The target is a phosphoribosyltransferase domain-containing protein, or possibly one domain of it.

Target sequence: MLGPGLGALHADARPTLIVGIETRGLVLGPITALHLGVGFVEIRKDRRIVGEYRGPAADPLLRAATPPEYQDGGLTLVVPGRLFRPGDRVLLVDEWIETGAQASAVRRMVTEAGAEWIGAAVVVDACAPHVRARLDVRGLLTEDDLPA

Starting nanobody, numbered sequentially along the chain: QVQLVESGGGSVQAGGSLRLSCAASGTISDILYMGWFRQAPGKEREGVAALFIDTGPTYYADSVKGRFTVSLDNAKNTVYLQMNSLKPEDTALYYCAARVLTIVGGRIKSINRYWGQGTQVTVSA

All structures and binding effects here were predicted by computer rather than measured.

The first variant, F52Y+G56D, changed the nanobody's CDR2. Phe52 lay against the target's Leu2, Val123 and Leu141, while Gly56 had no lasting contact. The variant was predicted to bind much more weakly than the starting design, and no reliable complex emerged. A hydroxyl may be costly among those hydrophobic side chains, or the loop may need glycine's flexibility.

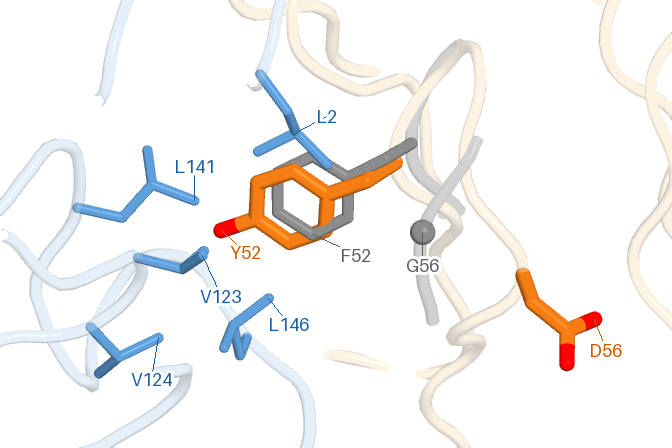
F52Y+G56D overlaid on the starting pose near target Leu2, Val123 and Leu141, with old side chains gray, new ones orange and target residues blue. These views use one predicted model apiece and draw its polar contacts as dashes; some don't hold up in repeat predictions, and the text doesn't count them.

In P57G+Y59R, the CDR2 residues replaced were Pro57, which rested on the target's Glu95, and Tyr59, which hydrogen-bonded to Glu95 and covered Leu146 and Pro147. The predicted effect was negative. Arg59 met target Trp96 instead, and Gly57 only grazed Arg24 and Glu95. The binder's Thr55 gained a hydrogen bond to Glu95, but its Leu32 and Phe52 lost some hydrophobic contacts, perhaps a poor trade.

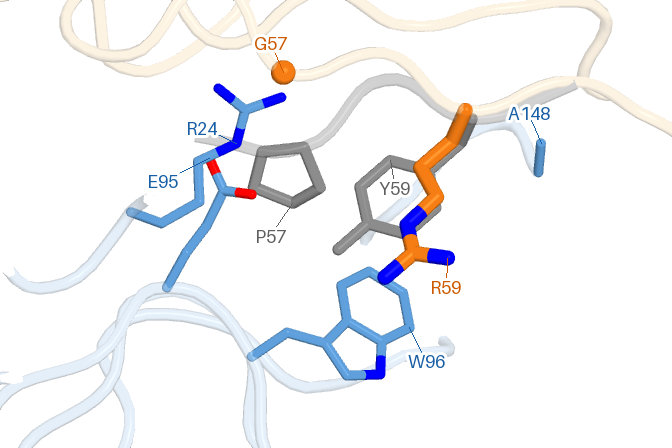
P57G+Y59R near target Arg24, Glu95 and Trp96, with the old binder overlaid on the new pose.

G56S+G106S replaced two glycines: Gly56, which had no steady partner, and Gly106 in CDR3, which brushed the target's Ala8 and Ala11. This variant underperformed badly in silico and had no dependable pose. Such sparse contacts do not explain the drop, though glycine allows backbone turns that serine makes less easily.

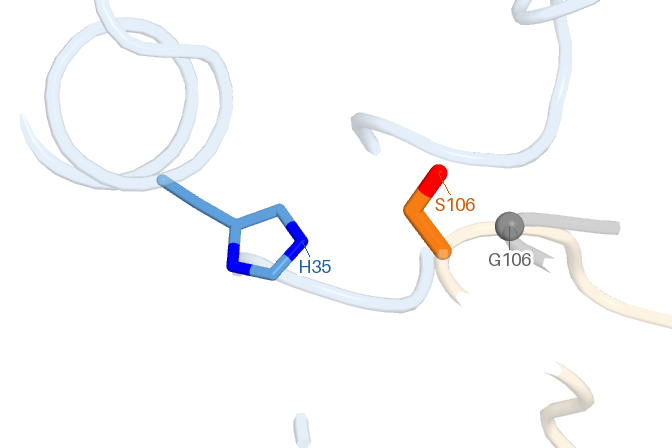
G106S overlaid on the starting pose near target His35.

Next came I31R+I108F. Ile31 in CDR1 made only glancing contact with the target's Met1, whereas Ile108 in CDR3 sat on the helical residues Ala8 and Leu9. The pair was predicted to bind far worse, with no convincing placement on the target. A rigid ring might crowd the helix, although the new charge at position 31 could also be responsible.

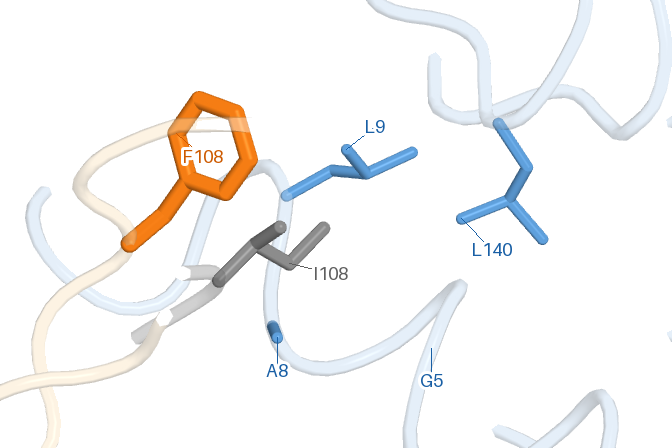
I108F beside target Gly5, Ala8, Leu9 and Leu140.

I103K+I108L altered two CDR3 isoleucines, Ile103 on the target's Pro4 and Ile108 on Ala8 and Leu9. The predicted effect was strongly negative, and the pose became uncertain. Lysine brought a charge to a nonpolar contact, while leucine moved the side chain's branch point, so either could have spoiled the fit.

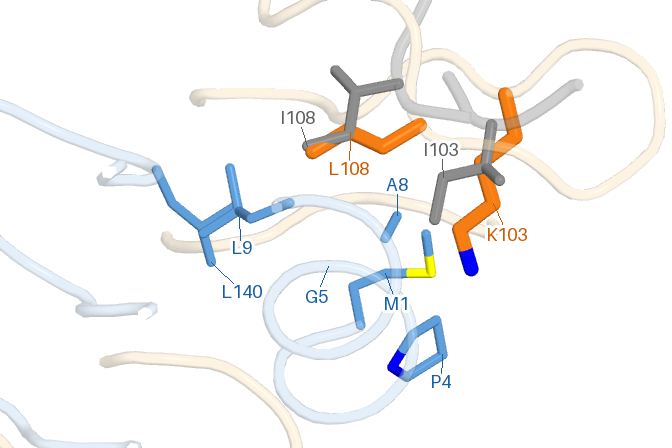
I103K+I108L overlaid on the starting pose near target Pro4, Ala8 and Leu9.

G106S+I108R changed Gly106, at the fringe of the target's Ala8 and Ala11, together with Ile108, on Ala8 and Leu9. It was predicted to bind much more weakly and found no well-defined pose. Alanine and leucine offer arginine no charge partner, but the serine remained a suspect too.

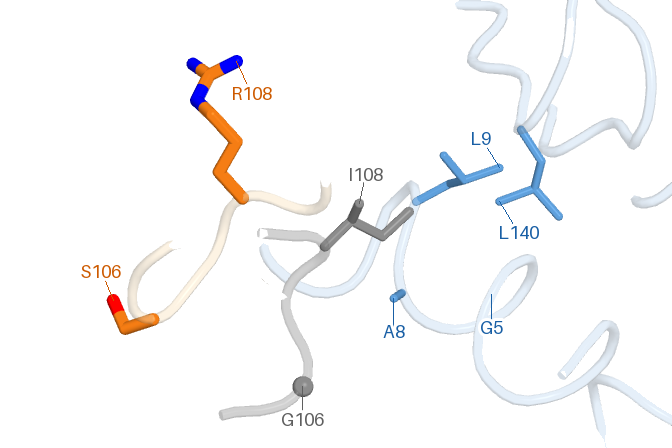
G106S+I108R overlaid on the starting pose near target Ala8, Leu9 and Leu140.

Y33N+D54N touched both CDR1 and CDR2. Tyr33 lay over the target's Leu141 and Leu146 and hydrogen-bonded to the Asp145 backbone, while Asp54 bonded to the backbone of Met1. In silico, the variant fell far below the starting design, leaving no trustworthy complex. Asparagine probably covers leucines poorly, and removing the charge at position 54 may have weakened a backbone interaction.

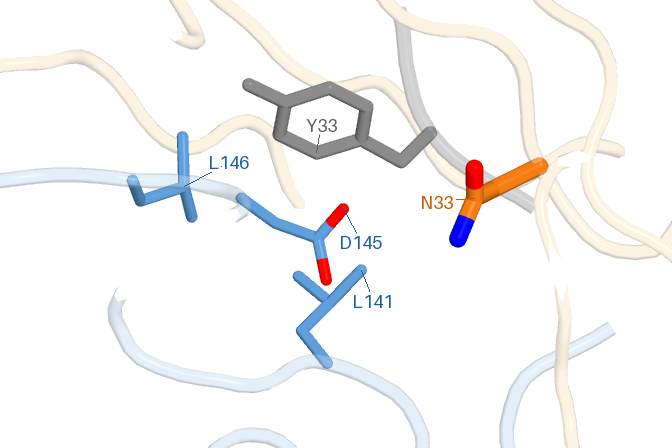
Y33N beside target Leu141, Asp145 and Leu146.

F52Y+Y59K returned to Phe52, on the target's Leu2, Val123 and Leu141, and Tyr59, which contacted Glu95, Leu146 and Pro147. This combination was predicted to bind far worse, again without a credible pose. Both variants carrying Tyr52 had now fared badly, consistent with a site that disfavors polar groups, though neither tested it alone.

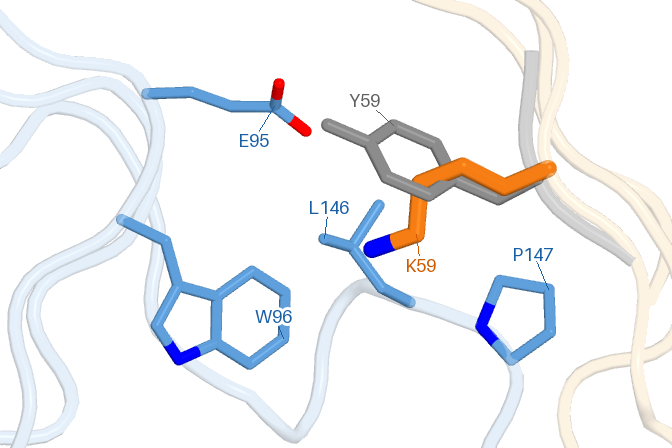
Y59K overlaid on the starting pose near target Glu95, Leu146 and Pro147.

The single mutation L32I reshaped a CDR1 side chain that touched the target's Met1, Leu2, Leu140 and Leu141. It was predicted to bind more tightly and became the running best. Ile32 contacted Met1 and Leu2, and the binder's Phe52 reached target Glu95. The contacts alone do not explain the gain, but branching closer to the backbone may have steadied the loop.

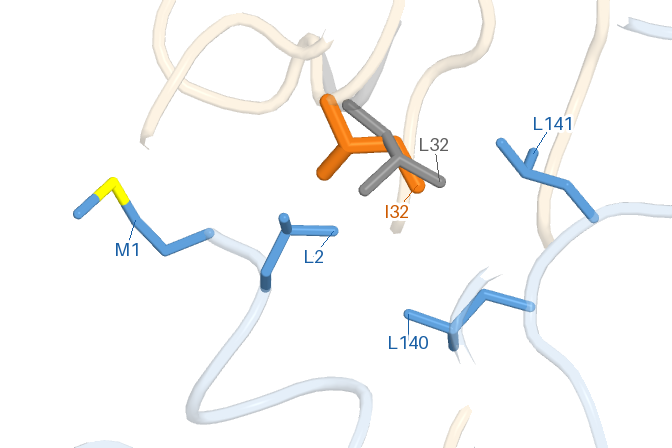
L32I near target Met1, Leu2, Leu140 and Leu141, with the old binder overlaid on the new pose.

Y33L+D54E was added to that design, in which Tyr33 touched the target's Leu141 and Asp145 and bonded to the latter's backbone, while Asp54 lay against Leu2 and bonded to its backbone. The variant outperformed the running best in silico, and both mutations were carried forward. Leu33 contacted Leu141, Asp145 and Leu146, and Glu54 hydrogen-bonded to the backbones of both Met1 and Leu2. Longer reach at position 54 and a good hydrophobic fit at 33 may have outweighed the losses, which included the hydrogen bonds from the binder's Tyr33 and Tyr59.

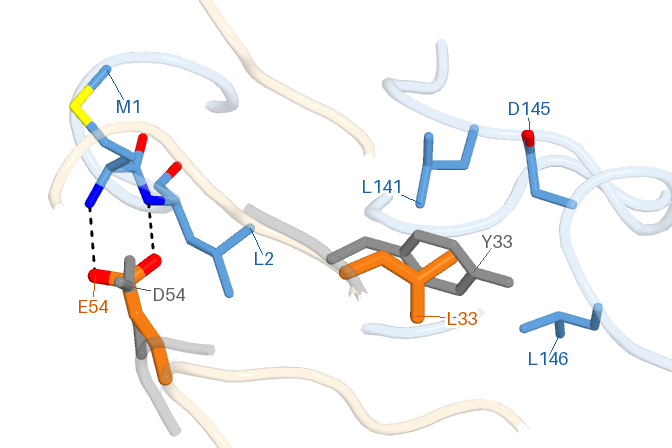
Y33L+D54E beside target Met1, Leu2, Leu141, Asp145 and Leu146.

N112D changed a CDR3 residue with no regular contact with the target. Predicted binding was essentially unchanged, and the mutation was not kept. Asp112 also stayed clear of the target, which probably left its charge little to act on.

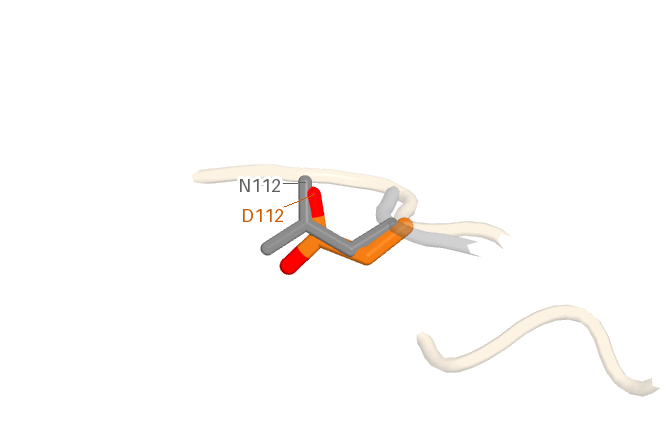
N112D, with no target residue close enough to be drawn.

In L33V+T55M, the outgoing Leu33 touched the target's Leu141, Asp145 and Leu146, and Thr55 in CDR2 skimmed Leu2 and Leu28. The variant was predicted to bind worse than the running best. Met55 settled against both of its leucine neighbors, but Val33 kept only Leu141. Valine may have been too short, and methionine's new contacts did not rescue the pair.

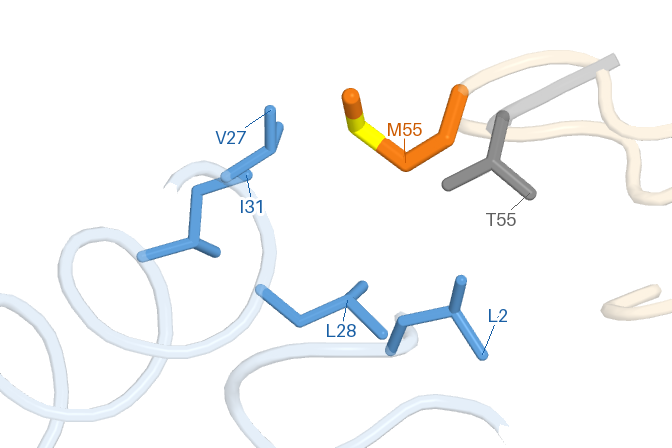
T55M beside target Leu2, Val27, Leu28 and Ile31.

D30S+I32M altered two CDR1 residues: Asp30, lightly touching the target's Met1, and Ile32, seated on Leu2 and Leu141. The predicted effect was sharply negative. The pose shifted, with Ser30 off the target and Met32 against Met1 and Leu2. The binder's Glu54 lost its bond to Met1 and its packing against Leu2, and Leu101 lost Met1. A longer, more flexible side chain at position 32 may have displaced these contacts.

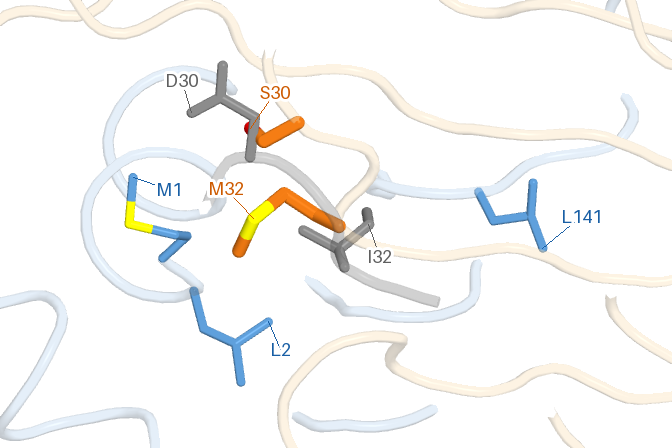
D30S+I32M beside target Met1, Leu2 and Leu141.

L33D+Y59F replaced Leu33, on the target's Leu141, Asp145 and Leu146, and Tyr59, on Leu146 and Pro147. It underperformed the running best by a wide margin in silico and yielded no reliable pose. Placing a carboxylate beside leucines and another aspartate seemed the likelier cause, although the loss of tyrosine's hydroxyl was not tested separately.

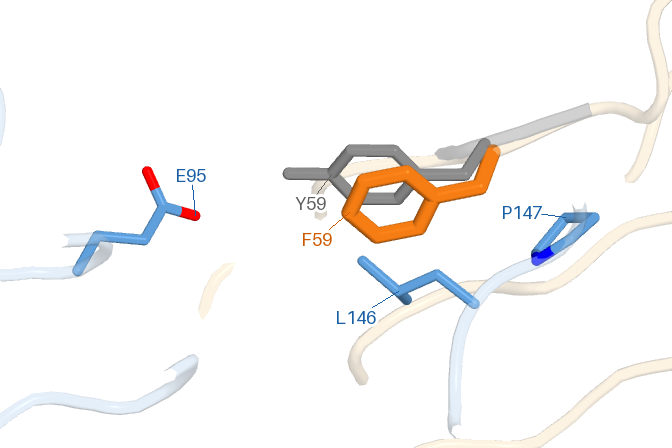
Y59F overlaid on the running best's pose near target Glu95, Leu146 and Pro147.

D30G removed a side chain that only brushed the target's Met1. The predicted effect was neutral, so the running best stood. Gly30 remained at the edge of Met1. The aspartate thus appeared dispensable, pointing to Met32 as the more probable problem in D30S+I32M.

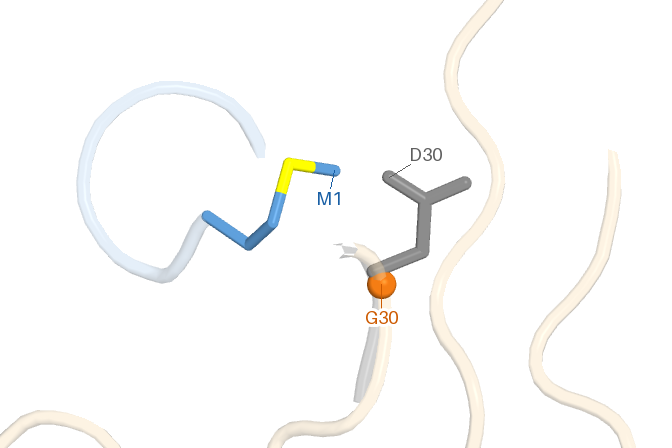
D30G beside target Met1.

F52I+T55S made two CDR2 side chains smaller. In the running best, Phe52 touched the target's Val123, Val124, Leu141 and Leu146, and Thr55 was in slight contact with Leu2 and Leu28. The variant was predicted to bind better, and both mutations were kept. Ile52 retained only Val123, and the binder's Leu33 lost Leu146, but Ser55 hydrogen-bonded to target Glu95 and Pro57 came to rest against it. Less bulk may have let the loop settle toward Glu95, though neither mutation could be credited alone.

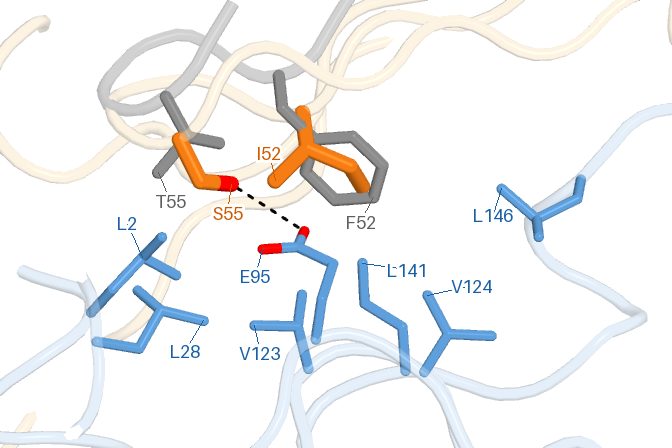
F52I+T55S beside target Leu2, Leu28, Glu95, Val123 and Leu141.

A50P+I108L changed Ala50 in CDR2, which grazed the target's Leu146 and Pro147, and Ile108, still on Ala8 and Leu9. It was predicted to bind much more weakly than the running best. Pro50 pressed against Pro147, but Leu108 no longer reached Leu9. The binder's Ile32, Leu33 and Pro57 also lost contact with target Leu2, Asp145 and Glu95, respectively. Proline may have distorted the backbone, or leucine may have fitted the helix less well.

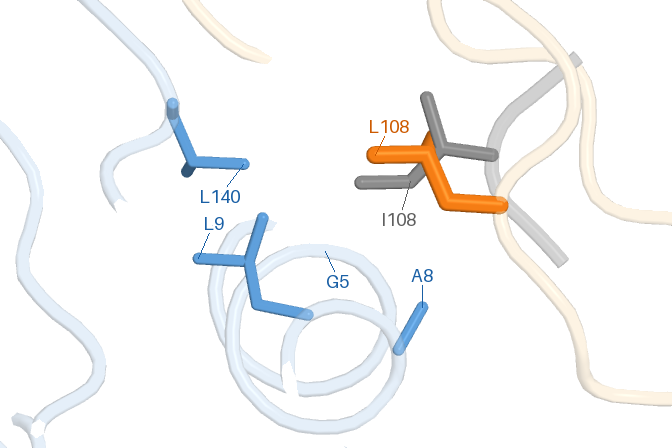
I108L beside target Gly5, Ala8, Leu9 and Leu140.

The best design overall carried L32I+Y33L+F52I+D54E+T55S. It was predicted to bind far more tightly than the starting nanobody, with a confidently modelled interface.

Final sequence: QVQLVESGGGSVQAGGSLRLSCAASGTISDIILMGWFRQAPGKEREGVAALIIESGPTYYADSVKGRFTVSLDNAKNTVYLQMNSLKPEDTALYYCAARVLTIVGGRIKSINRYWGQGTQVTVSA

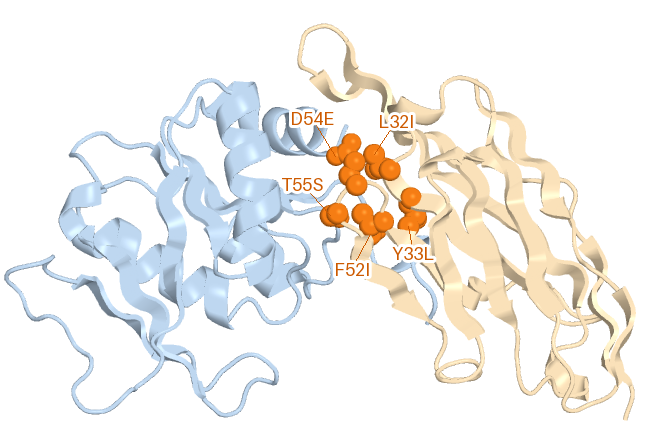
The final complex, with the target pale blue, the binder pale orange and the side chains that differ from the start as orange spheres.

For this target, the predictions favored a hydrophobic center made of medium-sized aliphatic side chains: the binder's Ile32 on target Leu2 and Leu141, Leu33 on Leu141 and Asp145, and Ile52 on Val123. Around it, they favored an acid at binder position 54 long enough to reach the Met1 and Leu2 backbones, and a small hydroxyl at 55 for Glu95. Binder Pro57 against Glu95 and Tyr59 over Leu146 and Pro147 were retained.

In CDR3, the binder's Arg99 and Arg113 formed salt bridges with target Asp145, Leu101 and Ile103 covered Met1 and Pro4, Ile108 covered Ala8 and Leu9, and Ile111 met Leu140. Of these, only positions 103 and 108 were varied, and every variant that replaced Ile108 was predicted to bind far worse.

The predictions disfavored variants with methionine at binder position 32, a short or polar residue at 33, proline at 50, tyrosine at 52, lysine at 103, or replacements for Gly56, Tyr59 or Gly106. Each of those changes came with a second mutation, so they are cautions rather than firm rules. Binder positions 30 and 112 each tolerated a substitution with little predicted effect.